Q: How does a nanobody grip a surface that mixes an open strand edge, exposed hydrophobic side chains and scattered charges? That is the problem at this site on a stress-response A/B barrel domain-containing protein.

The target: MIKHIVMWKLKEQAEGADRATNAREMKRRLDECATVVPGILTFEVTLAQPDLEATYDVVLYSEFADRAALEGYIKHPTHQAVVPFIGAIREGRQCMDYEV

The starting nanobody: QVQLQESGGGLVQAGGSLRLSCTTSGRTDSTRANSWFRQAPGEEREFVGAISRSDDSTYYADSVKGRFTISRDNAKNTFYLQMNSLKTEDTAVYYCAAFVARPSPYTYSLRAYWGQGTQVTVSS

Backbone model:
């Protein structure tokens, strides 16, 4: 099983929208990726909540059956379509993939 | 709120076939995928295969590809694991699962619901 964990910090303003608007749009697009490969076992996209400490704006917590399932997610057209948008609105990205 | 029950387990000789059934009940309208896992004694639970709710695409672990097939009958709220060319290494408790979407304004998640398991024993 592969765990894929990513946190993003977003620009205050990008793509004609503020951080909060871009965070919601990013979540909407990432949510569409949750079922693109049946080997996705956990898929959780969360925005920073106003009443909880958060040093990042968006987090993805995901688990994949194996490396091939992760690769299929990465290469899927739905995911590939989101990548340029995320690149345009983010100012930071932290990622850790690990096998268990 | 989703309940799952496996059936069809038993004793079978190596090279034989067996079909498992998983009947689902409760709120199934948010289910995104159905899957099979197995656990041999002293081992961690292992992914076997899954079927997508949206387009019936399937995905299998390498150890079972070409031998196992997952299918669904929506009229019966049931999905199946057809196991062919069984090996002694396939001996395990088999679990079915449903992955249910739980969206909210701040969080999207898939939540897994599990059956109680059915024993499959492959003898040589």

A: It has to cover the greasy spots while offering partners to the polar groups it takes out of water. All the complexes here are computer models, and all the outcomes are predictions rather than measurements. Every swap is in the binder, which is numbered sequentially, not by an antibody scheme.

Q: Binder R32 rests on target T35, L110 packs and pairs backbones with target F43, and A112 has no steady contact. With R32K/L110I/A112P, would the binder hold more firmly?

A: No, about as firmly in the prediction, so the starting design remains the parent. K32 still meets T35, and I110 keeps the backbone bond but packs against target A34. Binder S104 loses a backbone bond to target K27.

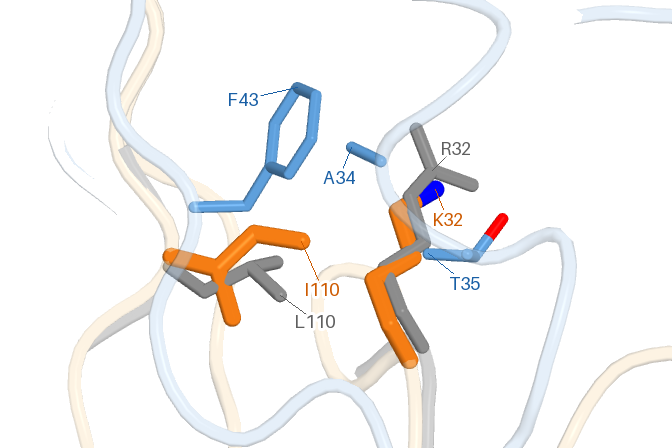
L110I and R32K beside target A34, T35 and F43, with old side chains gray, new ones orange and target residues blue. The close-ups each come from a single predicted structure, whose polar contacts are dashed; the text follows the consensus of the predictions, so the two can differ.

Q: What does A112P alone, at that loose CDR3 position, do to affinity?

A: It raises predicted affinity, and this mutant becomes the parent. P112 grazes target L41 and T42, while binder S109 gains a hydrogen bond to target E44. Proline may steady the loop, a benefit the other two swaps apparently offset.

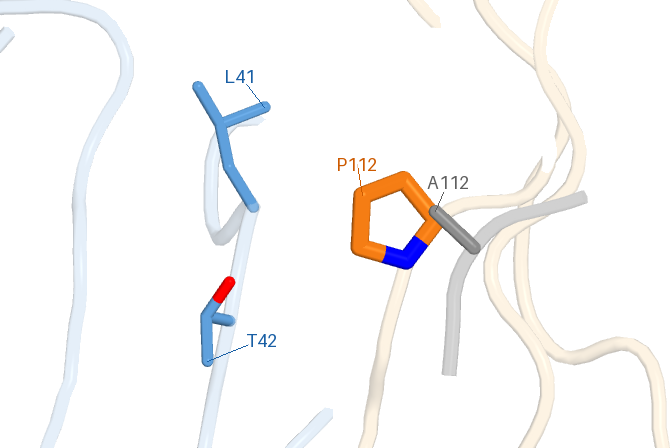
A112P beside target L41 and T42.

Q: F99 in CDR3 lies against target L41. Is F99L affinity-enhancing, affinity-reducing or neutral?

A: Strongly enhancing in the model, and it is carried forward. L99 still meets L41; binder L110 gains target A34, and Y108 loses target F43. The smaller side chain may let the loop settle better.

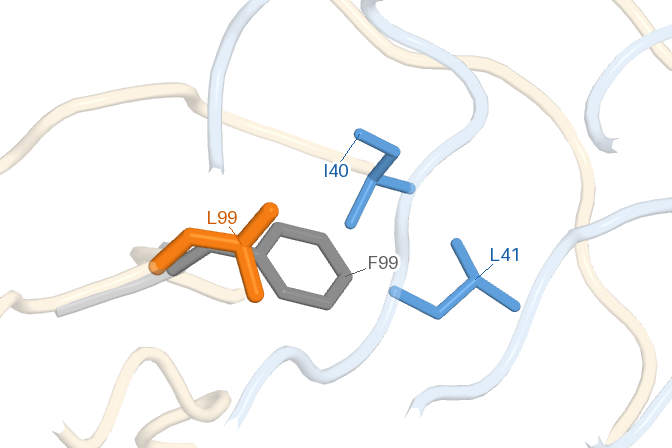
F99L beside target I40 and L41.

Q: A50 grazes target P38, L99 meets target L41, and Y108 covers target D31 and A34 while pairing backbones with V45. Would you keep A50I/L99K/Y108N or drop it?

A: Drop it; predicted binding suffers badly. I50 packs against P38, K99 bonds to the backbone of target I40, and N108 bonds to target K27 and D31 but leaves A34. The new hydrogen bonds may not repay burying a charge and losing a ring, though no single swap can be blamed.

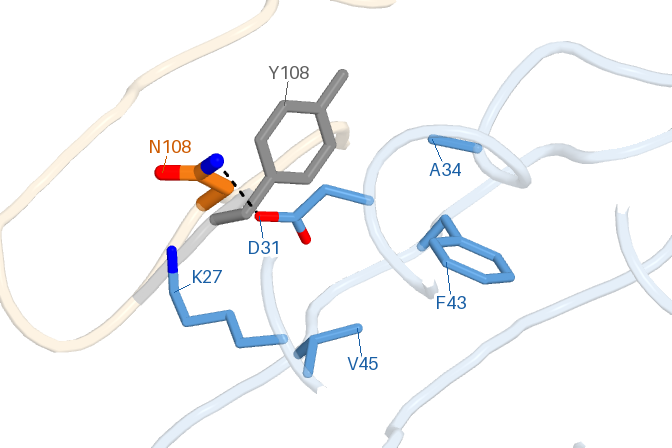
Y108N among target K27, D31, A34, F43 and V45.

Q: S52 in CDR2 brushes target P38, while binder N34 and R102 have no steady partners. Would N34G/S52N/R102S be worth keeping?

A: Yes, modelled binding improves, making it the parent. N52 packs against P38 and hydrogen-bonds to the backbone of target T35. The amide's longer reach is a plausible cause, but the other swaps could help indirectly.

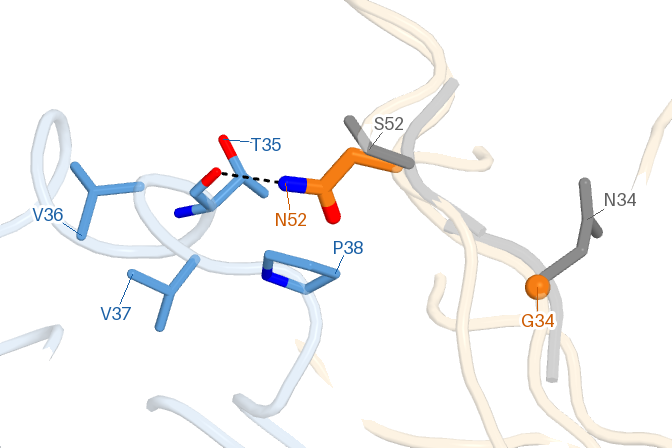
S52N and N34G with target T35, V36, V37 and P38.

Q: S57 skims target P38; Y59 spans target P38, G39, A65, D66 and A69, hydrogen-bonding to D66; L99 meets target L41. After S57F/Y59F/L99D, does binding go down?

A: Yes, predicted binding falls sharply, and the parent stays. No reliable pose emerges. Removing the hydroxyl that serves D66 and placing a carboxylate by hydrophobic L41 are both plausible costs.

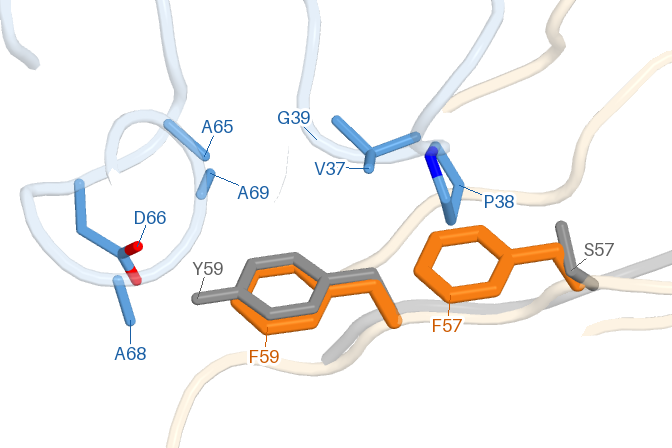
Y59F and S57F laid onto the parent's pose, near target P38, G39, A65, D66 and A69.

Q: Binder T31 and A33 in CDR1 and P103 in CDR3 make no lasting contact. With T31I/A33G/P103R, would the binder hold more firmly?

A: Yes, it is predicted to, and this becomes the parent. R103 forms a salt bridge with target D31, despite sitting near the like charge of target K27. That bridge may explain the gain, though I31 and G33, still without steady contacts, could affect loop shape.

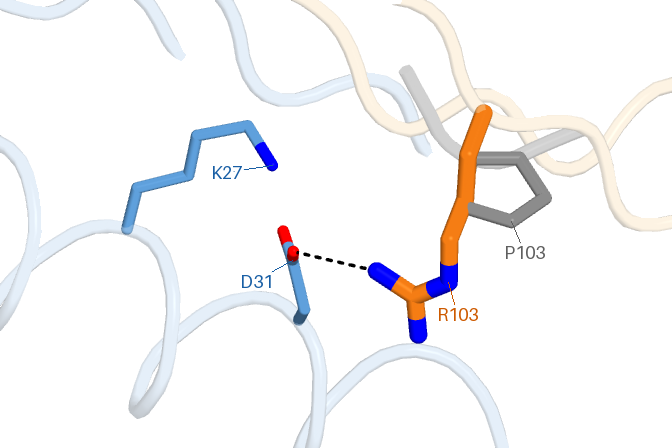
P103R beside target K27 and D31.

Q: In this parent, L99 only brushes target I40 and L41. What does L99Q do to affinity?

A: It leaves computed affinity about level, so leucine stays. Q99 packs against L41. Since a neutral amide serves and phenylalanine did worse than leucine, shape or flexibility may matter more here than greasiness.

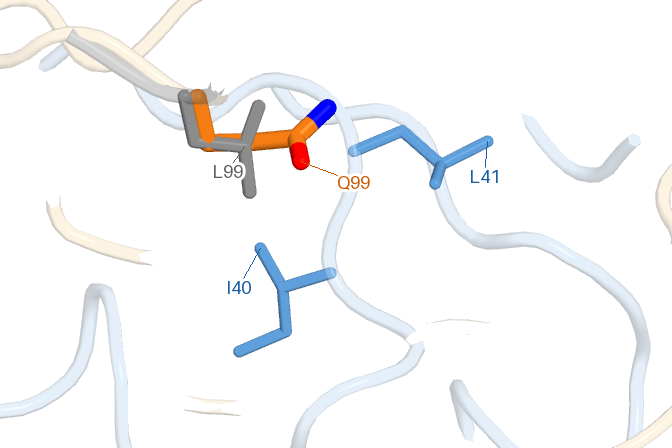
L99Q beside target I40 and L41.

Q: T107 leans on target E44 and hydrogen-bonds to target T46. How would you classify T107V?

A: Neutral by prediction, and the parent is unchanged. Valine packs against both residues. It has nearly threonine's shape, which suggests that the hydrogen bond is dispensable.

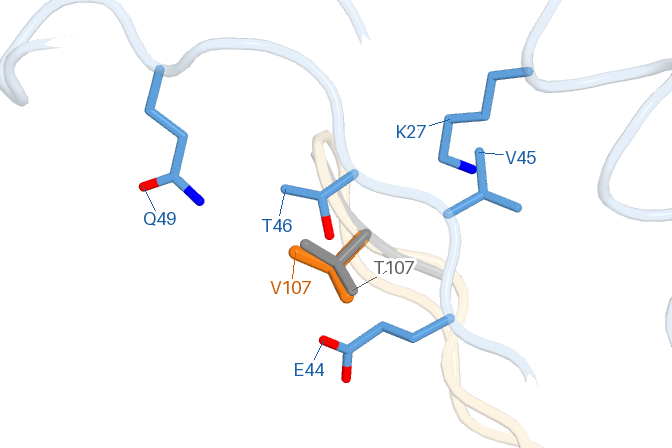
T107V with target E44, V45 and T46.

Q: N52 engages target T35 and P38; Y106 pairs backbones with target L47 and covers Q49 and P50; T107 meets target E44 and T46. Keep or drop N52V/Y106M/T107Y?

A: Drop it; modelled binding suffers. V52 loses the T35 bond, M106 keeps its backbone pairing but leaves P50, and Y107 merely packs against T46. Any of these losses could contribute.

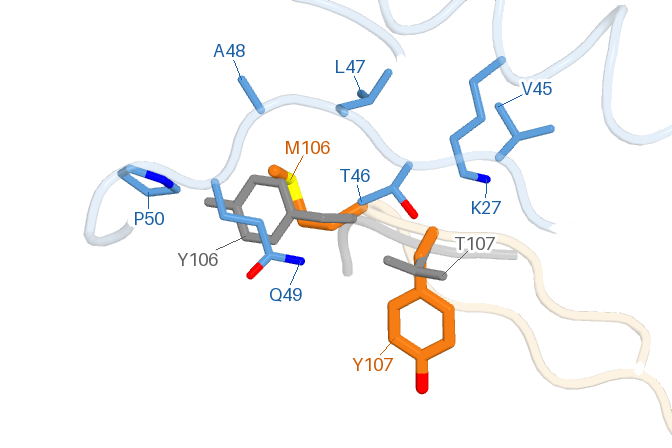
Y106M and T107Y with target T46, L47, Q49 and P50.

Q: S109 touches and hydrogen-bonds to target E44. Would S109F be worth adopting?

A: No, predicted binding declines. The ring contacts E44 but cannot donate that hydrogen bond, so the carboxylate probably prefers a small polar neighbour.

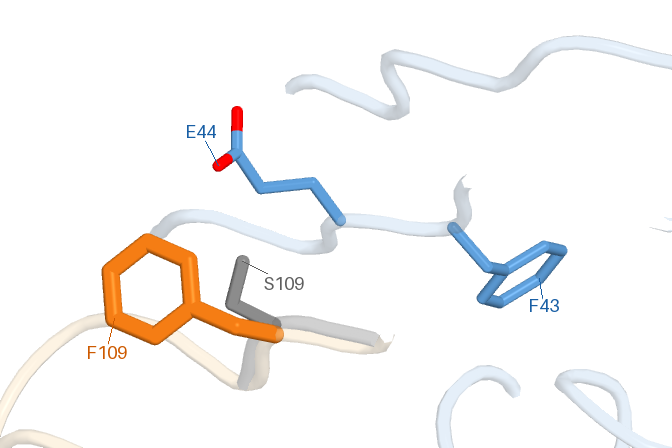
S109F beside target F43 and E44.

Q: T58 grazes target P38, Y59 covers the patch around target D66, and S109 bonds to target E44. Does binding go down after T58L/Y59I/S109H?

A: Yes, steeply in the model. L58 still only grazes P38, I59 retains just target P38 and A69, and H109 touches E44 without bonding. Two target carboxylates lose hydrogen bonds, which likely contributes.

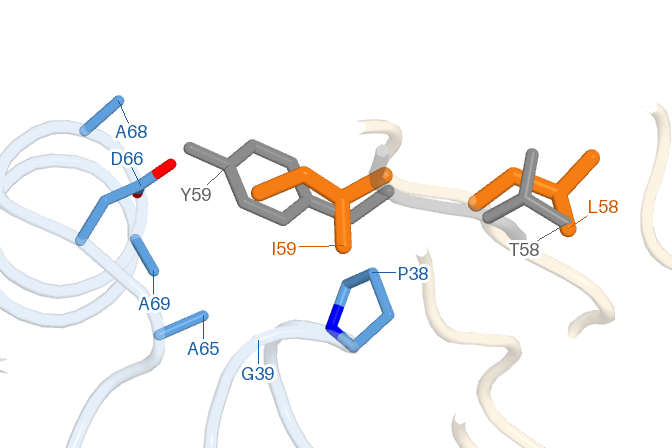
Y59I and T58L with target P38, A65, D66 and A69.

Q: N52 engages target T35 and P38, T58 skims P38, and Y108 lies over target D31 and A34. Would N52H/T58Y/Y108V give a firmer hold?

A: No, a weaker one is predicted. H52 keeps the T35 bond, Y58 remains marginal, and V108 still pairs with target V45 but leaves A34. Binder S109 loses its bond to target E44 and L110 its packing against target F43, hinting that CDR3 shifts.

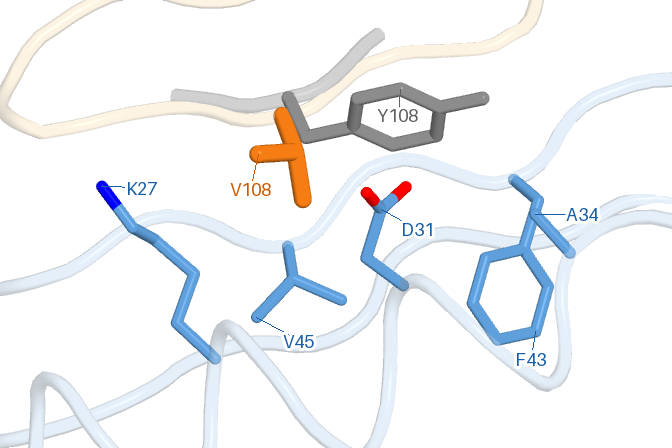
Y108V among target K27, D31, A34, F43 and V45.

Q: I51 brushes target P38, Y59 bonds to target D66, and Y106 runs along target L47, Q49 and P50. What does I51L/Y59P/Y106N do to affinity?

A: It greatly reduces predicted affinity, leaving no trustworthy pose. Two aromatic contacts go at once, and proline may distort the strand flanking CDR2, but the effects cannot be separated.

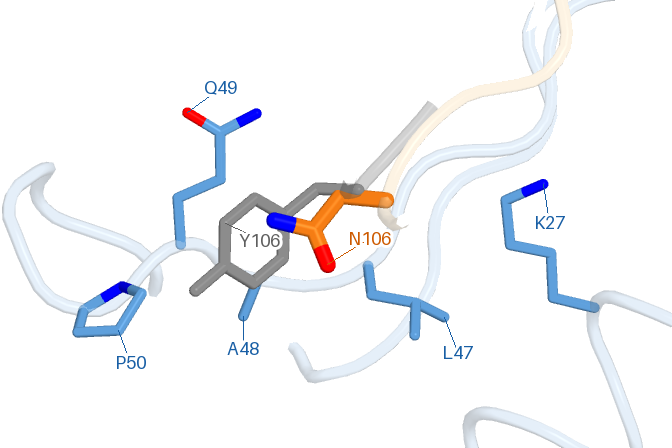
Y106N with target L47, A48, Q49 and P50.

Q: S102 has no steady partner, R103 bridges to target D31, and P112 grazes target L41 and T42. How would you classify the reversion S102R/R103P/P112A?

A: Affinity-reducing in the model, so the parent stands. Neither R102 nor P103 holds the target, and A112 just brushes L41. Losing the salt bridge and the previously helpful proline at 112 probably accounts for it.

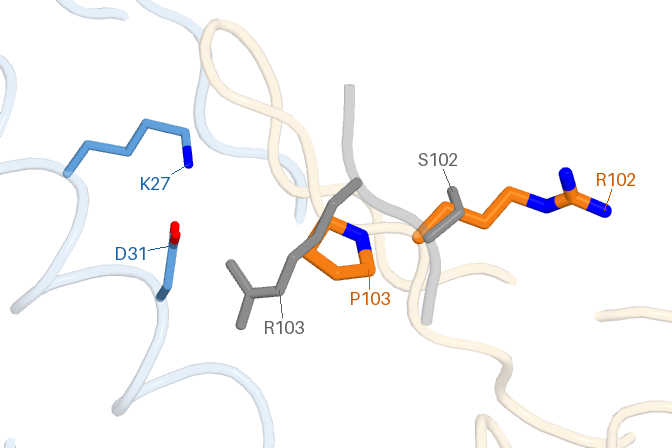
R103P and S102R with target K27 and D31.

Q: I51 hardly reaches target P38. Would you keep I51A or drop it?

A: Either way; expected binding hardly shifts, and isoleucine stays. Alanine makes the same glancing contact, so this side chain seems to add little to the interface.

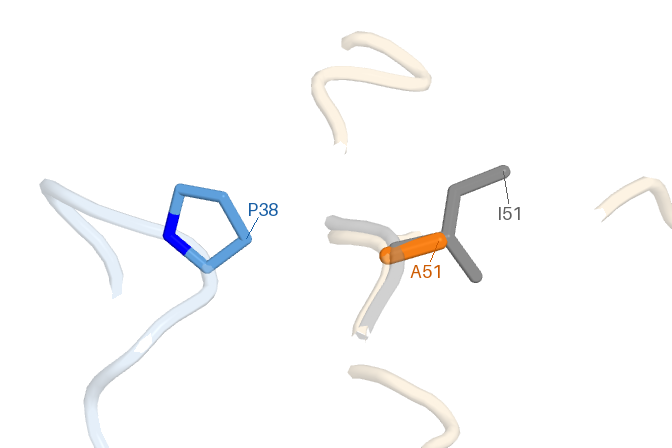
I51A beside target P38.

Q: S57 skims target P38, Y108 meets target D31, A34 and V45, and S109 bonds to target E44. Would S57K/Y108K/S109Y be worth keeping?

A: No, computed binding declines severely, with no dependable pose. Lysine at 108 might be repelled by target K27, and a bulky 109 recalls S109F, but these are inferences.

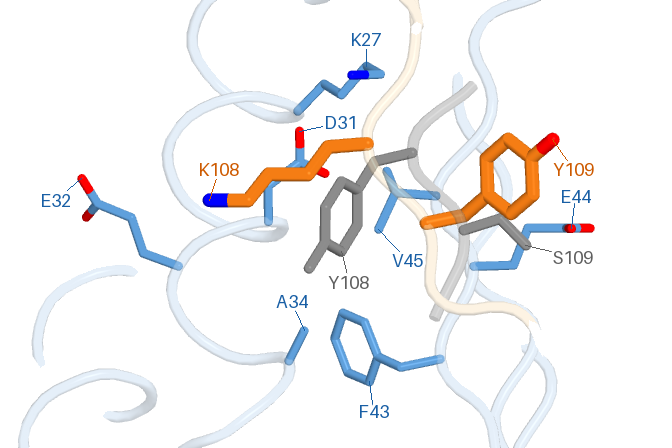
Y108K and S109Y laid onto the parent's pose, near target K27, D31, A34, E44 and V45.

Q: Y108 uses its backbone to pair with target V45, besides packing against target D31 and A34. After Y108P alone, does binding go down?

A: Yes, predicted binding drops drastically, and the model cannot place this mutant with confidence. Proline lacks both the aromatic ring and the backbone NH, so it probably disrupts packing and strand pairing together.

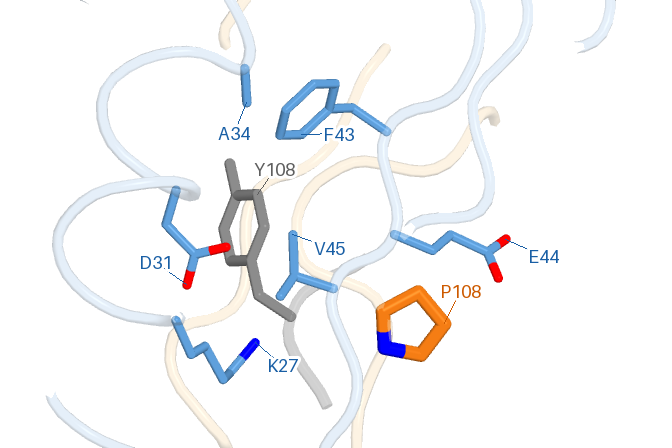
Y108P among target D31, A34, F43, E44 and V45.

Q: Which design comes out best overall?

A: The parent carrying T31I/A33G/N34G/S52N/F99L/R102S/P103R/A112P, which has a confidently modelled interface and is predicted to bind far better than the start.

Its sequence: QVQLQESGGGLVQAGGSLRLSCTTSGRTDSIRGGSWFRQAPGEEREFVGAINRSDDSTYYADSVKGRFTISRDNAKNTFYLQMNSLKTEDTAVYYCAALVASRSPYTYSLRPYWGQGTQVTVSS

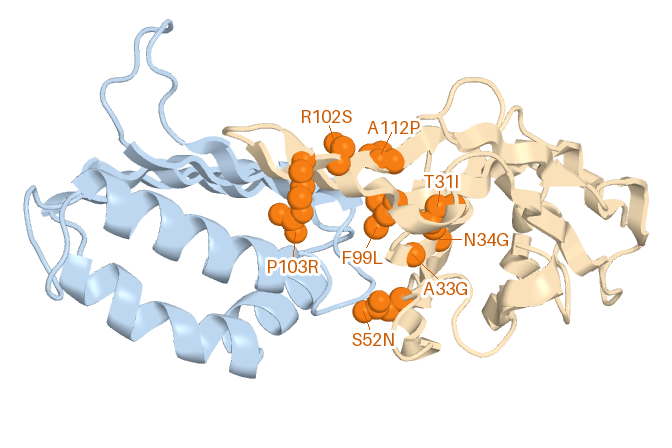
The whole final complex, with target pale blue, binder pale orange and side chains that differ from the start as orange spheres.

Q: What does this target want from a binder?

A: The predictions favor a CDR3 laid along the strand edge, with binder Y106, Y108 and L110 pairing backbones with target L47, V45 and F43. They favor keeping tyrosine at 108 and serine at 109 for target E44, while 107 accepts threonine or valine. Proline helps at 112. Beside target L41, which framework F37 and F47 also cover, binder position 99 does best with leucine or glutamine.

Around that core, they favor binder Y59 against target P38 and D66, N52 reaching the backbone of target T35, and R103 pairing with target D31, although these positions changed only alongside others. They argue against proline at 108 and phenylalanine at 109 and, less certainly, against a charge at 99 or replacing the tyrosines at 59 and 106.